The target was an HTH cro/C1-type domain-containing protein from Bacteroidota: MEEDENEELVKLGKRIRQLRKFRKLTQLDLEVISGIDNSDISRIEHGKNIAIKSLFKLASALGVKSKDFFDYDGDLPLD

The starting nanobody, numbered sequentially along its chain, was: QVQLQESGGGLVQPGGSLRLSCAASGTDIRRDMLGWYRQAPGKERELVASINGYGERGYAESVEGRFTISRDNVKNTLYLQMNSLKPEDTAMYYCRDFEKDSWGQGTQVTVSS

All structures and binding effects described here were predicted by computation, and none was measured.

The first design carried the edit p.Met33Val, and predicted affinity decreased sharply. In the starting nanobody, Met33 of CDR1 lay against target Ile33 and Ala61. With valine, no reliable binding geometry emerged. Valine is also hydrophobic, but its short, branched side chain probably could not match the reach of methionine. The starting sequence remained the current lead.

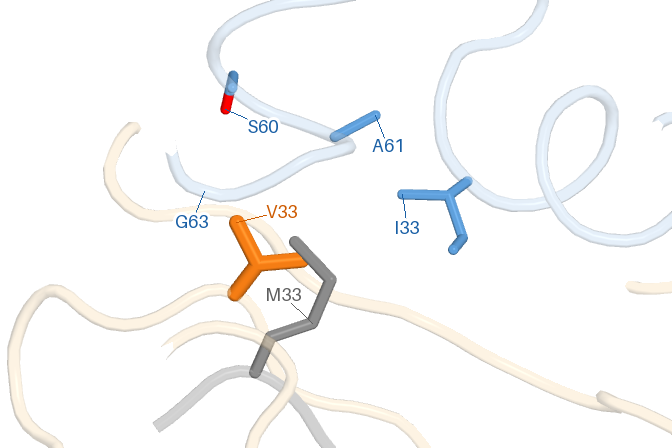
The edit p.Met33Val near target Ile33, Ser60, Ala61 and Gly63, with the old side chain in gray, the new one in orange and target residues in blue. These views use one predicted model apiece and draw its polar contacts as dashes; the description keeps to bonds found in a majority of the models.

With p.Arg96Ser, computed binding went down steeply. Arg96, in the binder's CDR3, had donated a hydrogen bond to the backbone of target Arg23. The serine design could not be placed on the target with confidence, and its small side chain presumably fell short of that backbone.

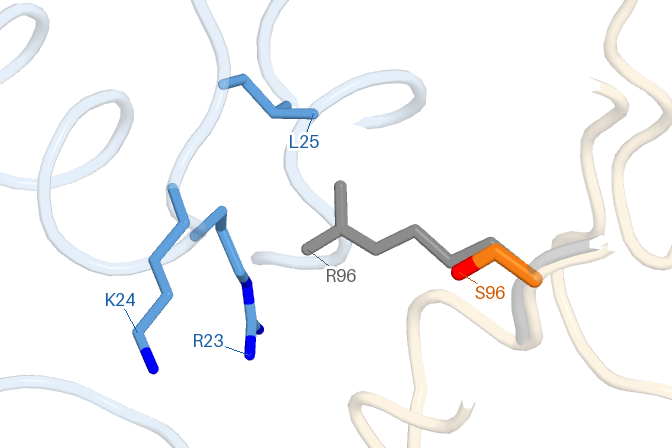
The edit p.Arg96Ser, overlaid on the earlier pose, with target Arg23, Lys24 and Leu25.

The combination p.Ser50Thr + p.Tyr59Lys + p.Asp101Gly was strongly disfavored by the calculation. In CDR2, Ser50 had grazed target Val32 and Ile33, and Tyr59 had grazed the same valine. Binder Asp101 had formed a salt bridge with target Lys24, which glycine cannot make. No dependable complex was obtained, and the loss could not be assigned to any one edit.

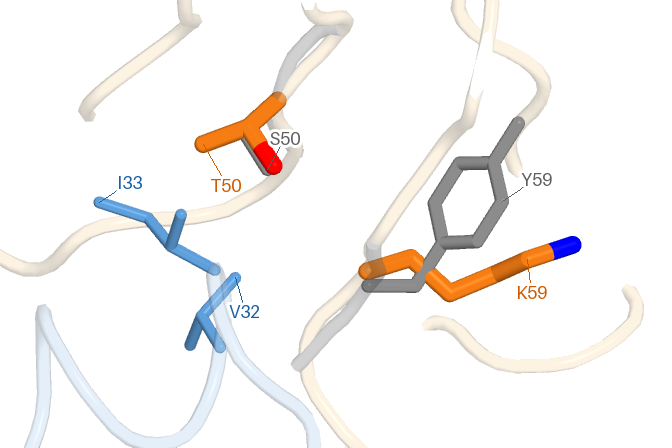
The edits p.Ser50Thr + p.Tyr59Lys, overlaid on the earlier pose, with target Val32 and Ile33.

Tried alone, p.Ser50Thr reduced predicted binding, though less severely. Threonine keeps the hydroxyl of serine and adds a methyl group, which may have been hard to accommodate beside target Val32 and Ile33. The binding mode was uncertain, however, and the faint original contacts offered no firm explanation.

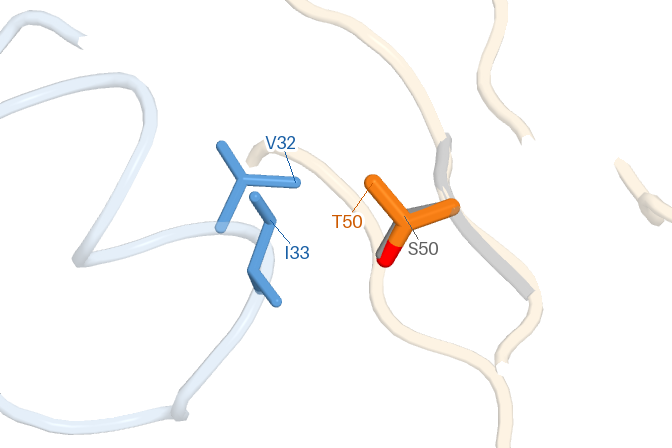
The edit p.Ser50Thr, superimposed on the earlier pose, beside target Val32 and Ile33.

The next design, p.Glu56Gln + p.Phe98Trp, was predicted to impair binding greatly. Binder Glu56 had only brushed target Ser60, whereas binder Phe98 had rested on the hydrophobic side chains of target Leu25 and Ile33. The larger indole may have fitted that patch poorly, but the design had no trustworthy pose and neither edit was tested alone.

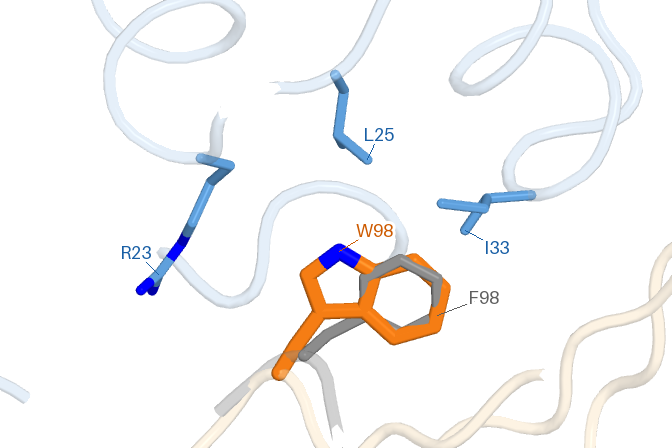
The edit p.Phe98Trp with target Arg23, Leu25 and Ile33.

After p.Asn52Ile, predicted affinity increased greatly. Asn52 of CDR2 had made only marginal contact with target Ser60, while isoleucine settled against both Ser60 and Ile33 of the target. Replacing a polar amide with a branched hydrocarbon probably covered this partly nonpolar surface better. Binder Met33 also exchanged its contact with target Ile33 for one with Leu62. This design became the current lead.

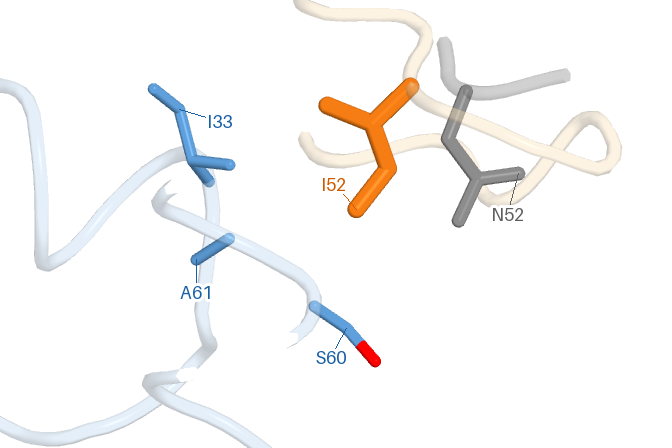
The edit p.Asn52Ile with target Ile33, Ser60 and Ala61.

When p.Ile52Asn + p.Glu99Asn was applied to the current lead, predicted binding was much reduced. The restored Asn52 and binder Glu56 both hydrogen-bonded to target Ser60, but the isoleucine packing was gone, and binder Met33 moved from target Leu62 back to Ile33. At binder position 99, a faint contact with target Asp79 persisted and one with Arg23 disappeared. The new hydrogen bonds apparently did not make up for the lost hydrophobic contact, although the second edit may also have contributed.

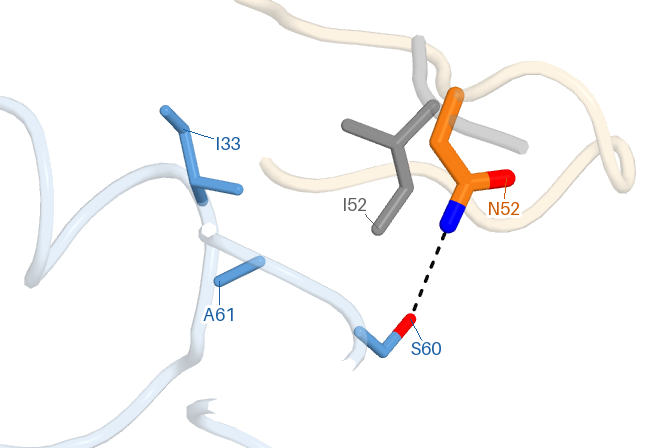
The edit p.Ile52Asn with target Ile33, Ser60 and Ala61.

The edit p.Arg96Tyr was heavily disfavored by the calculation. In the current lead, Arg96 hydrogen-bonded to the backbone of target Arg23 and Lys24 and lay along that lysine. Tyrosine made no lasting contact with the target, and binder Met33 again traded target Leu62 for Ile33. A rigid phenol seemed unable to replace a flexible arm ending in a guanidinium group, which is well suited to backbone carbonyls.

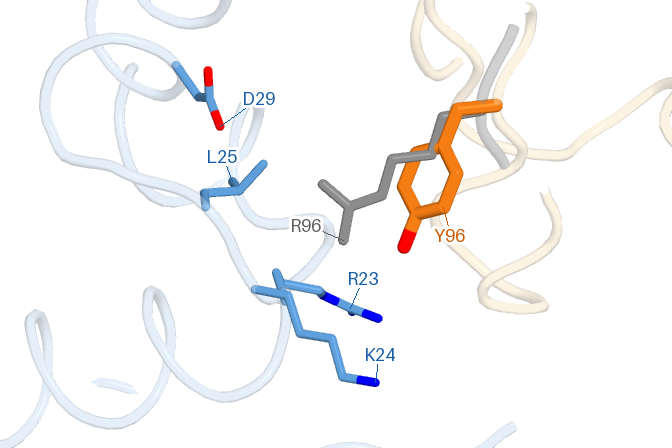
The edit p.Arg96Tyr with target Arg23, Lys24, Leu25 and Asp29.

With p.Asp32Asn + p.Glu99Thr + p.Asp101Asn, computed binding went up. Binder residue 32 had no stable target contact in either form, and Thr99, like the glutamate before it, only skimmed target Arg23 and Asp79. Binder Asn101 stayed against target Lys24 but gave up the salt bridge, while binder Met33 gained contacts with target Arg23 and Gly63. Each edit removed a negative charge, which at position 99 may have eased repulsion from target Asp79, but their contributions were not separated. All three were carried forward in the current lead.

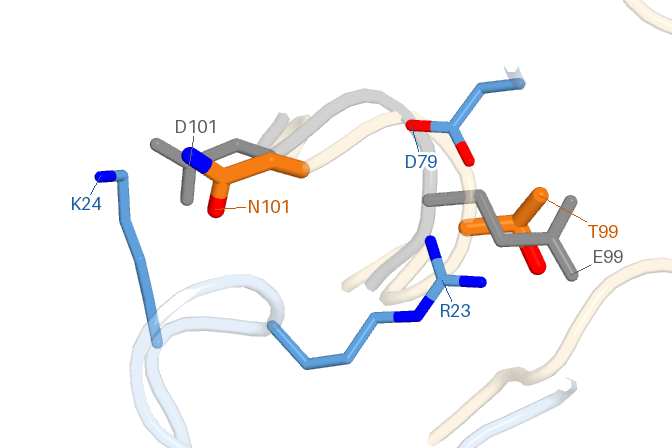
The edits p.Glu99Thr + p.Asp101Asn with target Arg23, Lys24 and Asp79.

For p.Met33Phe + p.Arg96Lys + p.Phe98Tyr, predicted affinity decreased by a wide margin. Binder Met33 had been touching target Arg23, Leu62 and Gly63, binder Arg96 had held the target backbone, and binder Phe98 had covered target Leu25 and Ile33. Each replacement kept the broad chemical class, yet no convincing complex resulted. Shape and hydrogen-bond geometry probably mattered at one or more of these sites.

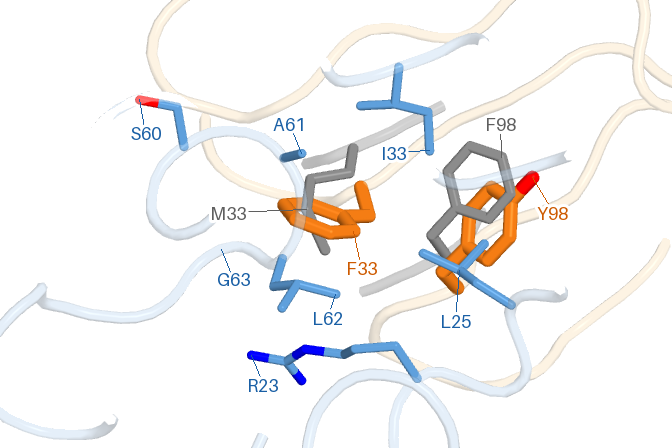
The edits p.Met33Phe + p.Phe98Tyr with target Arg23, Leu25, Ile33 and Ser60 through Gly63.

The pair p.Arg31Glu + p.Phe98Ile was predicted to improve binding. Neither arginine nor glutamate at binder position 31 engaged the target steadily. Binder Ile98 kept the contact with target Leu25 but lost the one with Ile33, so the contacts did not explain the gain. In this setting, at least, an aromatic ring at position 98 was dispensable. Both edits passed into the current lead.

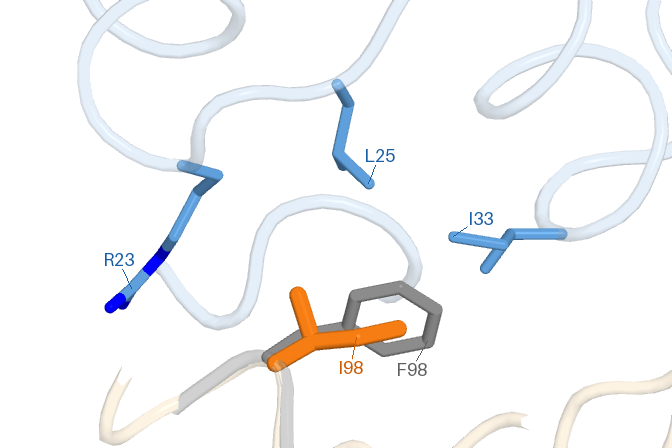
The edit p.Phe98Ile with target Arg23, Leu25 and Ile33.

In the design bearing p.Met33Thr + p.Ile52Ser + p.Thr99Asp, predicted binding was severely reduced. Binder Thr33 lost the methionine's hold on target Arg23, Leu62 and Gly63 and merely skirted target Ile33, Ser60 and Ala61. Binder Ser52 kept only a light touch on target Ser60. Binder Thr99 had by then come to rest against target Asp79, whereas aspartate met it loosely and brought a like charge. Lost packing and charge repulsion could both have played a part.

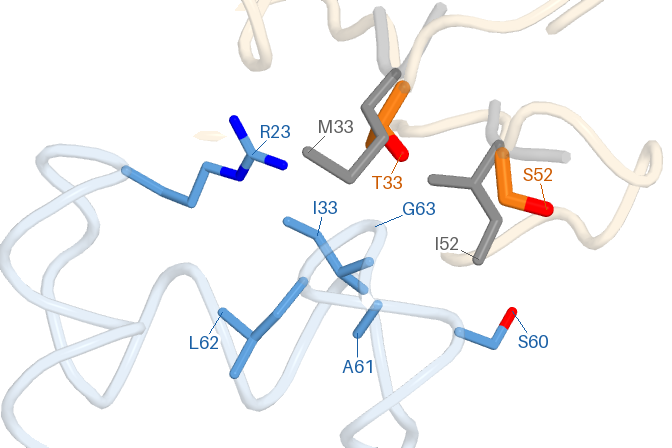
The edits p.Met33Thr + p.Ile52Ser with target Arg23, Ile33 and Ser60 through Gly63.

Following p.Gly58Trp + p.Ile98Tyr, computed binding went far down. Binder Gly58 had been just within reach of target Val32, and binder Ile98 had leaned on target Leu25. The calculation found no well-defined arrangement for the new design. Tryptophan may have been too bulky for a site that had held no side chain, though this design alone could not distinguish the edits.

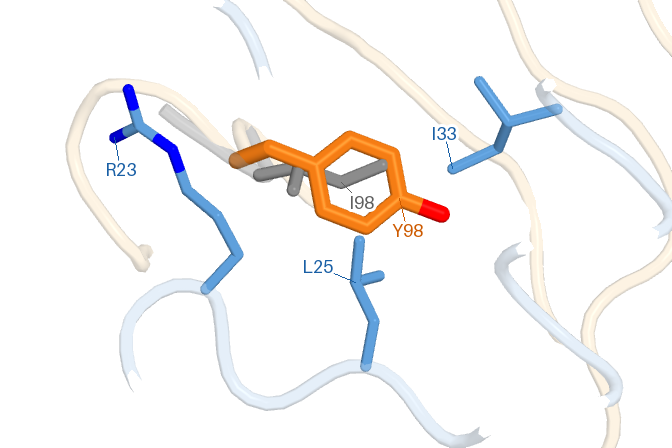
The edit p.Ile98Tyr, overlaid on the earlier pose, with target Arg23, Leu25 and Ile33.

The edits p.Ser50Asn + p.Tyr59Arg + p.Ile98Pro were together predicted to impair binding severely. The first two altered residues at the fringe of target Val32, and the third replaced the side chain that met target Leu25. Proline restricts the backbone and might have distorted CDR3, but without a credible pose the cause remained open.

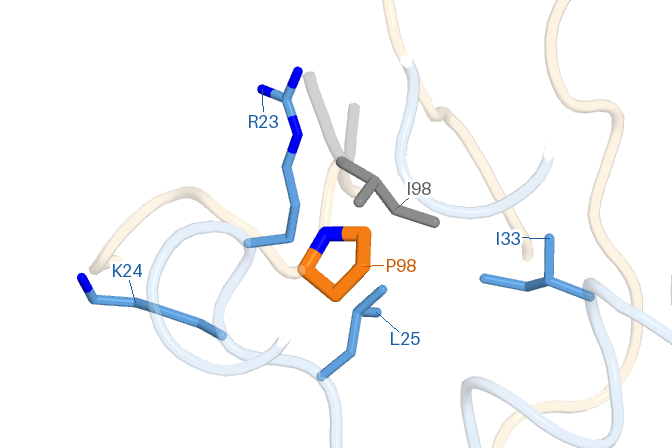
The edit p.Ile98Pro, superimposed on the earlier pose, with target Arg23, Lys24, Leu25 and Ile33.

Another design combined p.Ile52Tyr + p.Tyr59His + p.Ile98Leu, and predicted affinity decreased steeply. Binder His59 and Leu98 preserved the contacts of their predecessors, whereas Tyr52 kept target Ser60 but lost target Ile33. Binder Met33 left target Arg23 and gained Ala61, and binder Thr99 no longer sat against target Asp79. These shifts suggested that the large ring at position 52 had unsettled the fit, although that edit was not isolated.

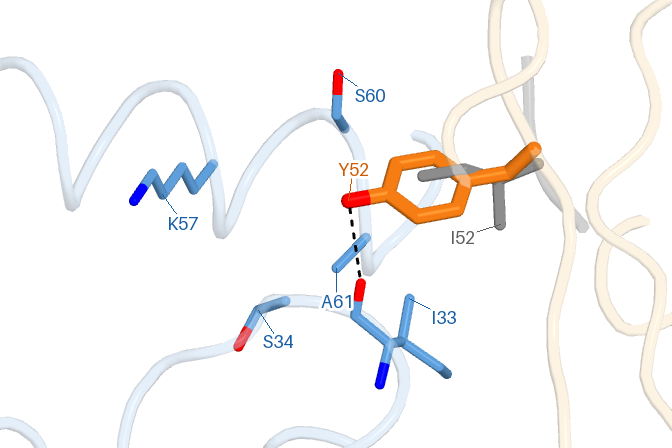
The edit p.Ile52Tyr with target Ile33, Ser34, Lys57, Ser60 and Ala61.

The pair p.Tyr59Val + p.Arg96Gln was disfavored by the calculation. Binder Val59 retained a glancing contact with target Val32, but Gln96 lost the hydrogen bonds to the backbone of target Arg23 and Lys24 and found no other steady partner on the target. Glutamine can donate hydrogen bonds, yet it is neutral and shorter than arginine, which made it the likelier source of the loss.

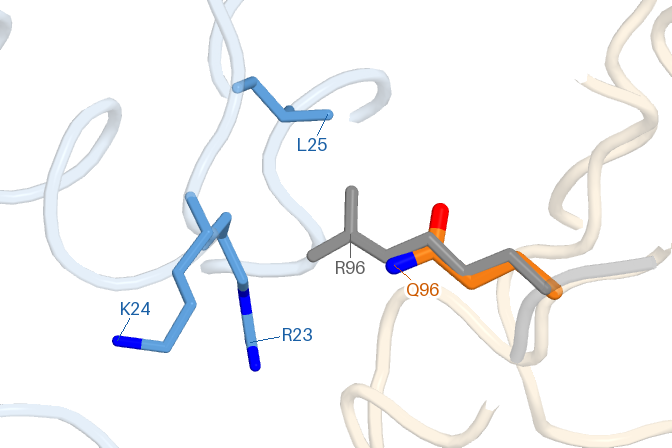
The edit p.Arg96Gln with target Arg23, Lys24 and Leu25.

With p.Ile98Tyr alone, predicted binding was essentially unchanged. Tyrosine kept the contact with target Leu25, extended to target Arg23 and Ile33, and hydrogen-bonded to the backbone of target Ala61. The added contacts brought no clear benefit, perhaps because burying a hydroxyl has its own cost. This tolerance pointed to p.Gly58Trp as the main liability in the earlier pairing. The current lead kept Ile98.

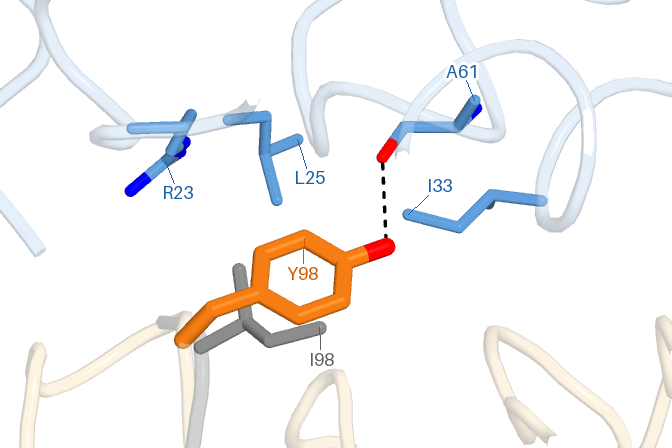
The edit p.Ile98Tyr with target Arg23, Leu25, Ile33 and Ala61.

The best design overall carried p.Arg31Glu + p.Asp32Asn + p.Asn52Ile + p.Phe98Ile + p.Glu99Thr + p.Asp101Asn. Its interface was modelled with confidence, and its predicted binding was greatly improved over the start. Its sequence was: QVQLQESGGGLVQPGGSLRLSCAASGTDIRENMLGWYRQAPGKERELVASIIGYGERGYAESVEGRFTISRDNVKNTLYLQMNSLKPEDTAMYYCRDITKNSWGQGTQVTVSS

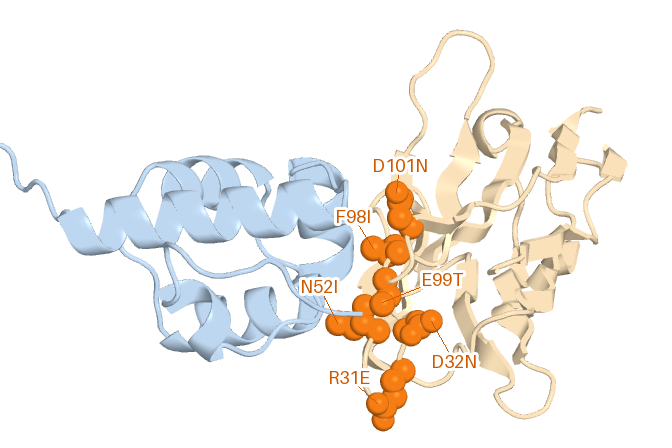
The final complex, with the target in pale blue, the binder in pale orange and side chains that differ from the start as orange spheres.

Against this target, the predictions favored a binder that covered a largely hydrophobic surface and hydrogen-bonded to the neighboring backbone. They preferred a long, flexible methionine at binder position 33, reaching target Arg23, Leu62 and Gly63, and a branched, nonpolar isoleucine at 52, against target Ile33 and Ser60. Arginine at 96 engaged the backbone of target Arg23 and Lys24, and every design that replaced it lost predicted affinity. Position 98 accepted isoleucine or tyrosine over target Leu25, and a neutral threonine at 99 sat beside target Asp79. The framework contributed Tyr37, hydrogen-bonded to target Asp29, and Leu47, lying across target Asp29, Val32 and Ile33, although neither was varied.

The predictions disfavored shortening binder Met33 or Arg96 and replacing Ser50 with threonine. They also argued against small polar residues at binder position 52 and, on the less direct evidence of combined edits, against tyrosine there or tryptophan at 58. The salt bridge to target Lys24 was dispensable in the design that introduced Asn101, and extra hydrogen bonds did not by themselves raise predicted affinity. The calculation most consistently favored well-fitted nonpolar side chains at 33 and 52, together with the arginine at 96.